Tuning an antibody against an Actinomyces glutaredoxin domain

A tryptophan, set in a loop near the end of the chain, is the most distinctive residue of this site, which also includes a histidine-rich helix. The target is a glutaredoxin domain-containing protein from Actinomyces, and the binder is an antibody Fv. All structures and effects on binding here are a model's predictions, not measurements.

Target: MMGTHDHRTPWLDVYTLPSCPQCEQTLHHIDHIGARHRARPLADHPDAQALAAEHHVSSAPVVVAMSPVGLVAGVWGGHRPDLIRAHLEAFSDVPSVWDETEEAAS

Starting antibody: VH: QVQLQESGPGLVAPSQSLSITCTVSGFSLTSYDVNWVRQPPGKGLEWLGMITYSGKTYYNSALKSRLSISKDNSKSQVFLKMNSLHTDDTARYYCARTTKGVMAYWGQGTTVTVSS VL: DIVLTQSPASLSASVGETVTITCRASGNIYDELAWYQQKQGKSPQLLVYYADRLLDGVPSRFSGSGSGTQYSLKINSLQPDDFGSYYCQHSFNFPYTFGGGTKLEIK

The predicted pose of the binder on its target:
Amino acid sequence: MMGTHDHRTPWLDVYTLPSCPQCEQTLHHIDHIGARHRARPLADHPDAQALAAEHHVSSAPVVVAMSPVGLVAGVWGGHRPDLIRAHLEAFSDVPSVWDETEEAAS
Amino acid sequence: QVQLQESGPGLVAPSQSLSITCTVSGFSLTSYDVNWVRQPPGKGLEWLGMITYSGKTYYNSALKSRLSISKDNSKSQVFLKMNSLHTDDTARYYCARTTKGVMAYWGQGTTVTVSS
Amino acid sequence: DIVLTQSPASLSASVGETVTITCRASGNIYDELAWYQQKQGKSPQLLVYYADRLLDGVPSRFSGSGSGTQYSLKINSLQPDDFGSYYCQHSFNFPYTFGGGTKLEIK
Repeated sequence: MMGTHDHRTPWLDVYTLPSCPQCEQTLHHIDHIGARHRARPLADHPDAQALAAEHHVSSAPVVVAMSPVGLVAGVWGGHRPDLIRAHLEAFSDVPSVWDETEEAAS
Repeated sequence: QVQLQESGPGLVAPSQSLSITCTVSGFSLTSYDVNWVRQPPGKGLEWLGMITYSGKTYYNSALKSRLSISKDNSKSQVFLKMNSLHTDDTARYYCARTTKGVMAYWGQGTTVTVSS
Repeated sequence: DIVLTQSPASLSASVGETVTITCRASGNIYDELAWYQQKQGKSPQLLVYYADRLLDGVPSRFSGSGSGTQYSLKINSLQPDDFGSYYCQHSFNFPYTFGGGTKLEIK
């Protein structure tokens, strides 16, 4: 289930460079929040390179945000936890990210 | 119910090592990250480090050479070790669970005094 | 490393006043900022996360704001229970860091 395409959940395609601190921070952040994602080398993906050029992305990682039905919903560069959060929340039918806090308090 | 509890030695001599155990309940260490934070008497909070659900560690840059964080998932325990203690290491030591980037659940803390 | 500079370091205010505590980051942290309250002898308690989101159960007189490098915690209509220390903390990248703290004393 985790790491596979679920037609009802959004995901993130993360295109990386070698020796890239922002790539590492981005993947760590995505992992912490439990977001569905794939990590691939940018060099092997001309379609991602083209999207990066089109969106004027000048820093790694190139992140391509995918809607639940497989459409591109956003493209950016660098470590942007705010944009990751906004993308996931745009497609969420579940309550706040603090549901565990509410359960613990009750 | 999520709970974290620290247990440490209380009093430790300078140059020795500090070992503190954080025992957790109500969640699995294979699903959540745990932080260590300390607070010297009358002073602010200082982040010491984190161990992730997968076992990767990150440390405070200034203390990195003296710190080691590990865990035992089956015992629900996280361990903090600090070598070469100095009196400035006297503090209350907390463990805290990160929930989606922030520390929503904290232990009560344990006081460690470094003194001759 | 990201340095968080809190101001003021301490302040005194009367019940019913509105106070604002600021936190300046040495680089953009993209709203990855939390505010904690710590009462004497107690563990810190989360108030605000992601710069402006109030944790369920925290009184609505607390609010967070800001973006980029400038963030604030505002307490409207100060109550006696609000005295203590307040800390900002970022989780943008490693290492995480705390601000130096603000001690709020009630006159």

H: and L: mark the antibody's heavy and light chains, each numbered sequentially, while unprefixed residues belong to the target. Each step is compared with the working design, the best so far.

Q: Is H:G101F a predicted upgrade over the starting design?

A: Yes, it is an upgrade, and it is kept. The glycine in CDR-H3 has no lasting contact, whereas phenylalanine lies against H29 and H32. Its ring probably fills empty space along the histidine-rich helix. Elsewhere, H:Y58 gains a hydrogen bond to E24 and L:Y30 reaches P81.

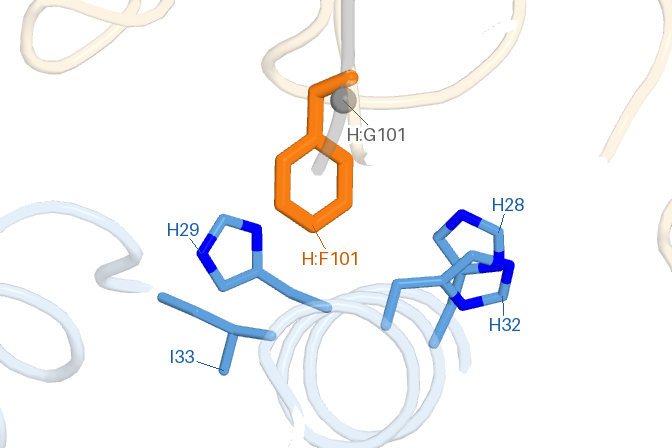
H:G101F beside H28, H29, H32 and I33, with the old residue gray, the new one orange and the target's residues blue. Dashes in these pictures mark polar contacts in a single prediction; only those that persist from model to model count as bonds in the text.

Q: Are H:Y53K and L:F92L expected to be bad news for binding?

A: Yes, they are bad news, and both are dropped. The CDR-H2 tyrosine hydrogen-bonds to D31 and rests on H32, but lysine only grazes them despite a charge that should suit D31. In CDR-L3, leucine keeps P81 and the backbone hydrogen bond to H79, but loses packing on H79 and the backbone bond to Q25. Either missing ring could be responsible.

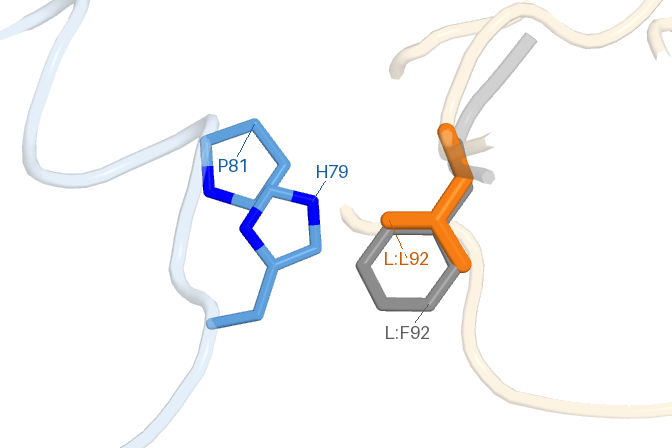
L:F92L with H79 and P81.

Q: Do L:N93P and L:F94H make the modelled association less stable?

A: Yes, much less stable, so neither stays. Both original CDR-L3 residues lie on Q25, and L:F94 also covers H28 and hydrogen-bonds to Q25 through its backbone. The variant cannot be placed reliably on the target. Proline may distort the loop, or the more polar histidine may pack poorly.

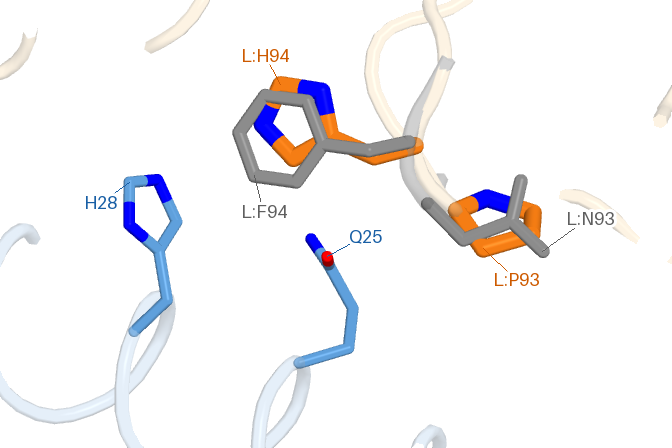
L:N93P and L:F94H near Q25 and H28, overlaid on the earlier design's pose.

Q: Is L:Y50K a predicted upgrade over the working design?

A: No, it is a large downgrade and is discarded. The CDR-L2 tyrosine lies against R85, and with lysine there the model finds no convincing binding arrangement. Repulsion between the positive lysine and arginine is a likely cause.

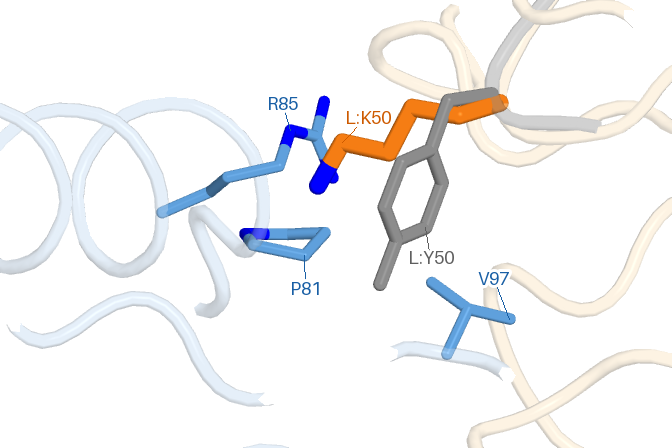
L:Y50K near P81, R85 and V97, overlaid on the earlier design's pose.

Q: Are H:Y53D, H:R97K and L:E32Y bad news for predicted binding?

A: Yes, very bad news, and none is kept. Aspartate loses the tyrosine's hydrogen bond to D31, which may now repel it, and H:K97 lacks the arginine's salt bridge to D99. In CDR-L1, L:Y32 gives up the salt bridge to R85, keeps P81 and gains H29 and W98. The antibody shifts on the target, and the blame cannot be assigned to one mutation.

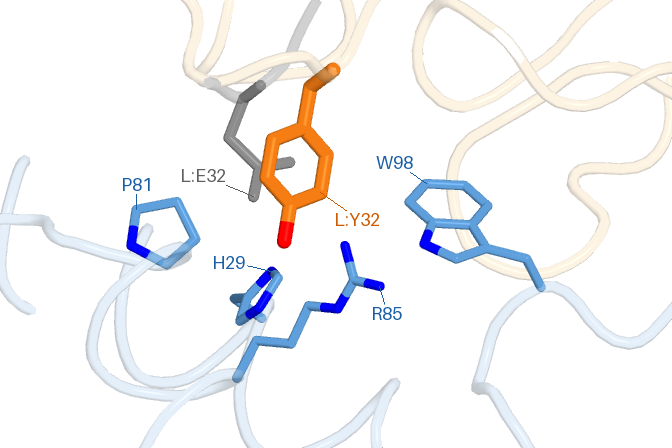
L:E32Y with H29, P81, R85 and W98.

Q: Does H:D33N make the computed association less stable?

A: Yes, far less stable, so the aspartate stays. This CDR-H1 residue packs against H32 and hydrogen-bonds to it, while the asparagine variant has no dependable placement. Since the two side chains are nearly the same size, the histidine probably favors the carboxylate's charge or its strength as a hydrogen-bond acceptor.

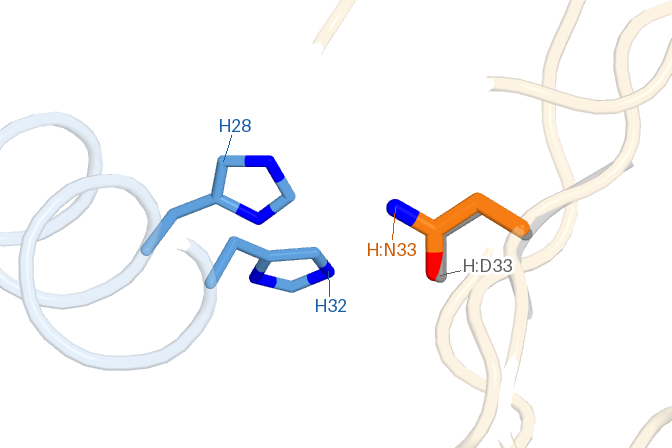
H:D33N near H28 and H32, overlaid on the earlier design's pose.

Q: Are H:T99H, L:E32M and L:Y50Q together a predicted upgrade?

A: Yes, they are an upgrade, and all join the working design. H:H99 in CDR-H3 meets W98 where threonine met V97. L:M32 gives up the salt bridge to R85 but lies against H29 as well as P81, a surface that plausibly suits a flexible nonpolar chain. L:Q50 still rests on R85. Meanwhile L:R53 loses both its close approach to the like-charged R85 and its salt bridge to E89. The credit belongs to the set.

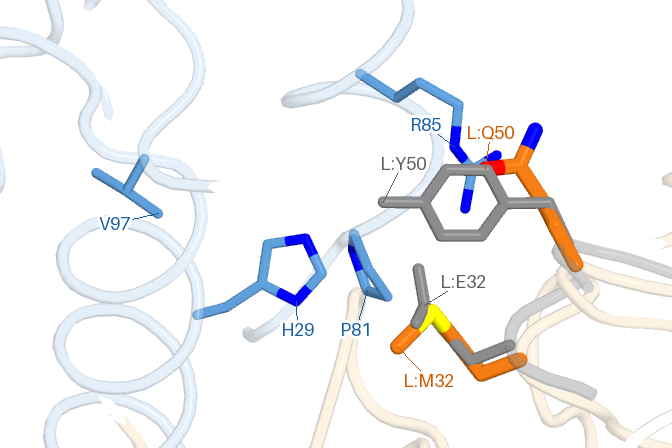
L:E32M and L:Y50Q with H29, P81, R85 and V97.

Q: Should H:Y58R, H:K100I and L:Y96R be bad news for binding, according to the model?

A: Yes, very bad news, and the set is dropped. Beforehand, H:Y58 in CDR-H2 packs on E24 and hydrogen-bonds to it, H:K100 in CDR-H3 lies along W98, and L:Y96 in CDR-L3 brushes H28. Afterward the antibody's position is uncertain. The arginines may fit poorly, or branched isoleucine may not follow the tryptophan as lysine's long chain does.

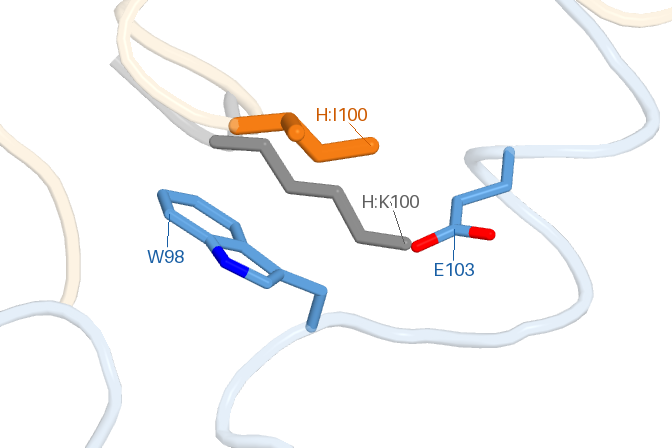
H:K100I near W98 and E103, overlaid on the earlier design's pose.

Q: Do H:T52N, H:F101M and L:D56S make the predicted association less stable?

A: Yes, much less stable, and none is retained. Methionine still touches H29 and H32 but misses I33, which the phenylalanine reaches. H:N52 loses a faint contact with H28, and L:56 stays off the target either way. The lost ring is a reasonable suspect, though these small contact changes hardly explain so large a drop.

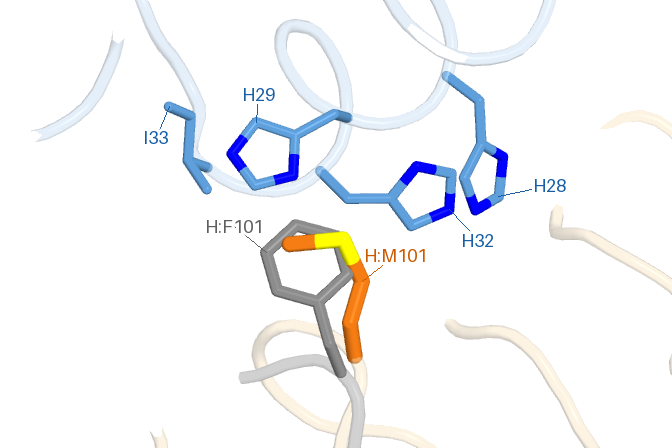
H:F101M with H28, H29, H32 and I33.

Q: Are H:H99T and H:F101I a predicted upgrade over the working design?

A: No, they are a downgrade and are set aside. The restored threonine leaves W98 and just skims V97. Isoleucine, like methionine, keeps H29 and H32 but loses I33. This again suggests that a broad ring spans the helix better, although neither replacement is tested alone.

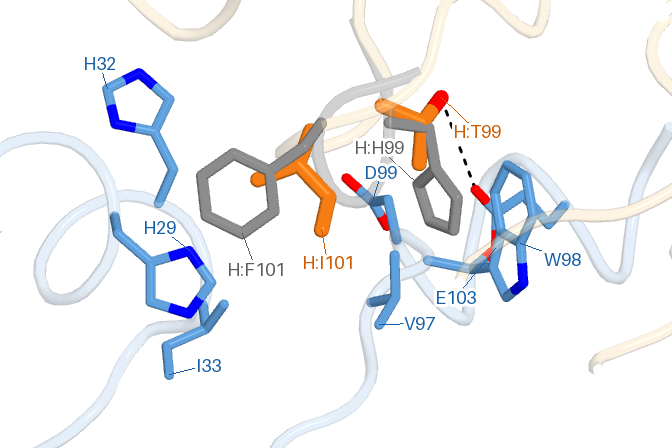
H:H99T and H:F101I with H29, H32, I33, V97, W98, D99 and E103.

Q: Are L:Q50Y and L:F94Y expected to be bad news for binding?

A: Yes, very bad news, and both are dropped. L:Y50 rests on R85 as glutamine does, with L:R53 again near R85 and E89. L:Y94 still touches Q25 but loses H28 and the backbone hydrogen bond. The antibody shifts, and packing on H32, E24 and Q25 is lost elsewhere. Tyrosine at L:50 is tolerated in earlier designs, so the added hydroxyl at L:94 seems the likelier trouble.

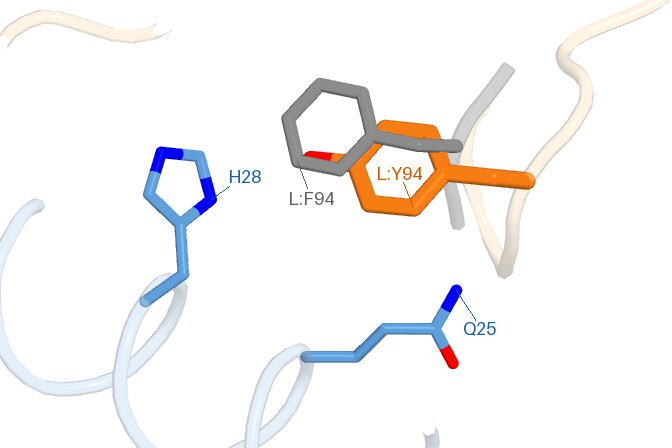
L:F94Y with Q25 and H28.

Q: Do H:Y105V, L:D56V and L:F94S make the modelled association less stable?

A: Yes, far less stable, so none stays. At the end of CDR-H3, valine loses the tyrosine's packing on E102 and only brushes A104. L:56 remains out of contact. Serine scarcely reaches Q25 and leaves H28, and as the antibody shifts, H:Y58 lets go of E24. Every replacement of L:F94 accompanies a large predicted loss, though always alongside other mutations.

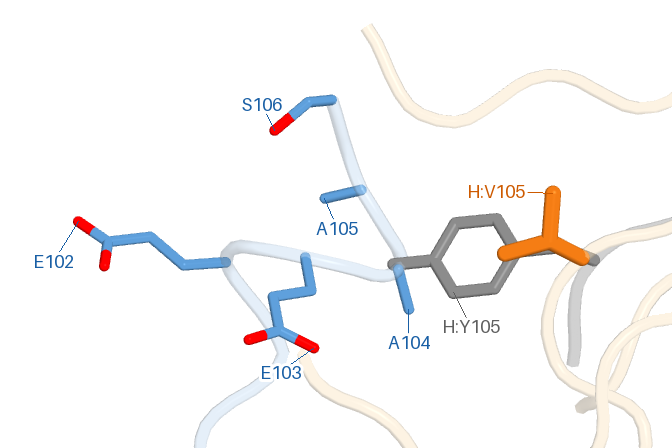
H:Y105V with E102, E103, A104, A105 and S106.

Q: Are L:Q50L and L:L55P a predicted upgrade?

A: No, they are a sideways move, and the working design stands. In CDR-L2, leucine rests on R85 much as glutamine does, and L:P55 adds a contact with E100. L:F94 loses its backbone bond to Q25, and L:R53 returns toward R85 and E89. Gains and losses may cancel, and L:50 appears to accept varied uncharged side chains.

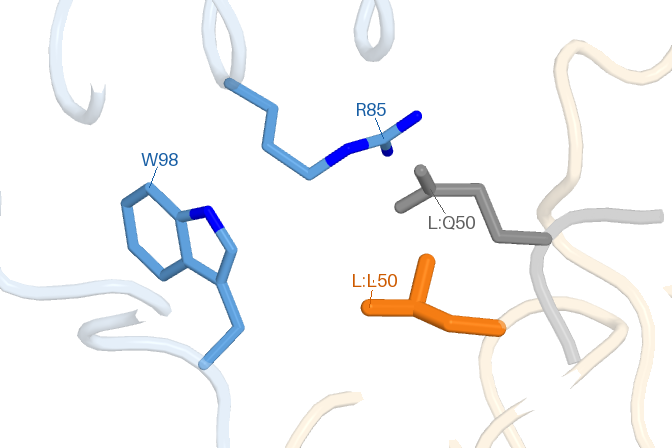
L:Q50L with R85 and W98.

Q: Are H:S54N and L:L55W bad news for predicted binding?

A: No, they are good news, and both are kept. Neither position, one in CDR-H2 and one in CDR-L2, holds a lasting target contact before or after, so direct contacts do not explain the gain. The framework residue L:Y49 now packs on W98, which may reflect an indirect effect of the bulkier L:W55.

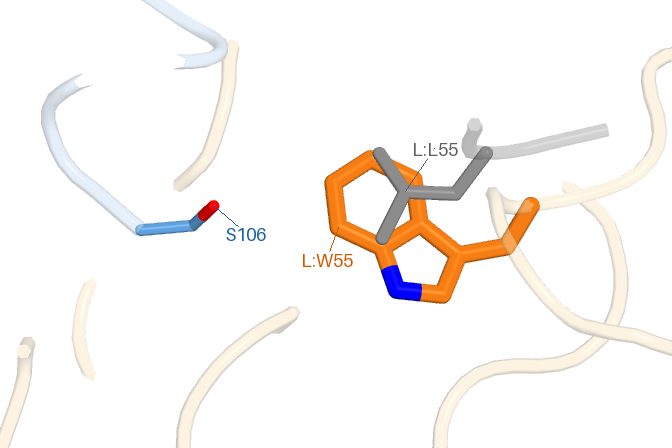
L:L55W with S106.

Q: Does L:Y49M make the computed association less stable?

A: No, stability is about the same, and the tyrosine stays. Methionine lies against W98 as the ring does, suggesting that either offers enough nonpolar surface. H:R97 and H:H99 gain polar contacts with E102, and L:Q50 reaches W98, without a clear benefit.

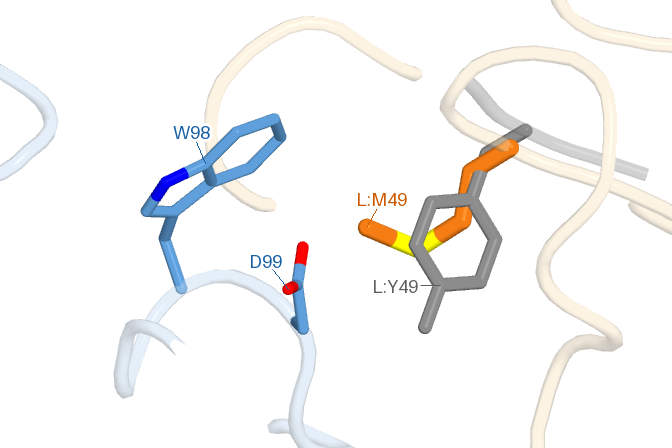
L:Y49M with W98 and D99.

The best design carries H:G101F, H:T99H, H:S54N, L:E32M, L:Y50Q and L:L55W. Its interface is confidently modelled, and it is predicted to bind far better than the start.

Final antibody: VH: QVQLQESGPGLVAPSQSLSITCTVSGFSLTSYDVNWVRQPPGKGLEWLGMITYNGKTYYNSALKSRLSISKDNSKSQVFLKMNSLHTDDTARYYCARTHKFVMAYWGQGTTVTVSS VL: DIVLTQSPASLSASVGETVTITCRASGNIYDMLAWYQQKQGKSPQLLVYQADRLWDGVPSRFSGSGSGTQYSLKINSLQPDDFGSYYCQHSFNFPYTFGGGTKLEIK

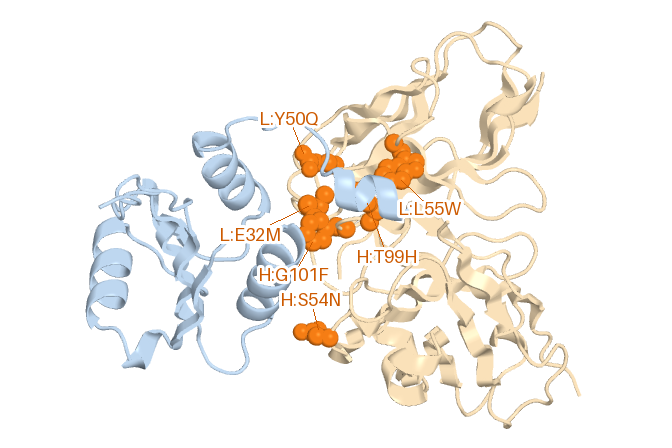
The whole final complex, with the target pale blue, the antibody pale orange and the side chains that differ from the start as orange spheres.

The predictions favor a binder that covers the histidine-rich helix with rings and well-placed polar groups. The clearest preferences, each from a lone mutation, are phenylalanine over glycine at H:101, lying across H28, H29, H32 and I33, and aspartate over asparagine at H:33, facing H32. Combined mutations also point to tyrosines at H:53 and H:58 for D31 and E24, phenylalanine at L:94 for Q25 and H28, and phenylalanine at L:92 for H79 and P81.

Around this core, the best design uses methionine at L:32 against H29 and P81, and meets R85 with an uncharged L:50 and the acidic L:D31. W98 takes the long chain of H:K100 and either tyrosine or methionine at L:49. The predictions argue against lysine at L:50 beside R85, against removing the charge at H:33 and, less certainly, against replacing the aromatic residues that line the helix.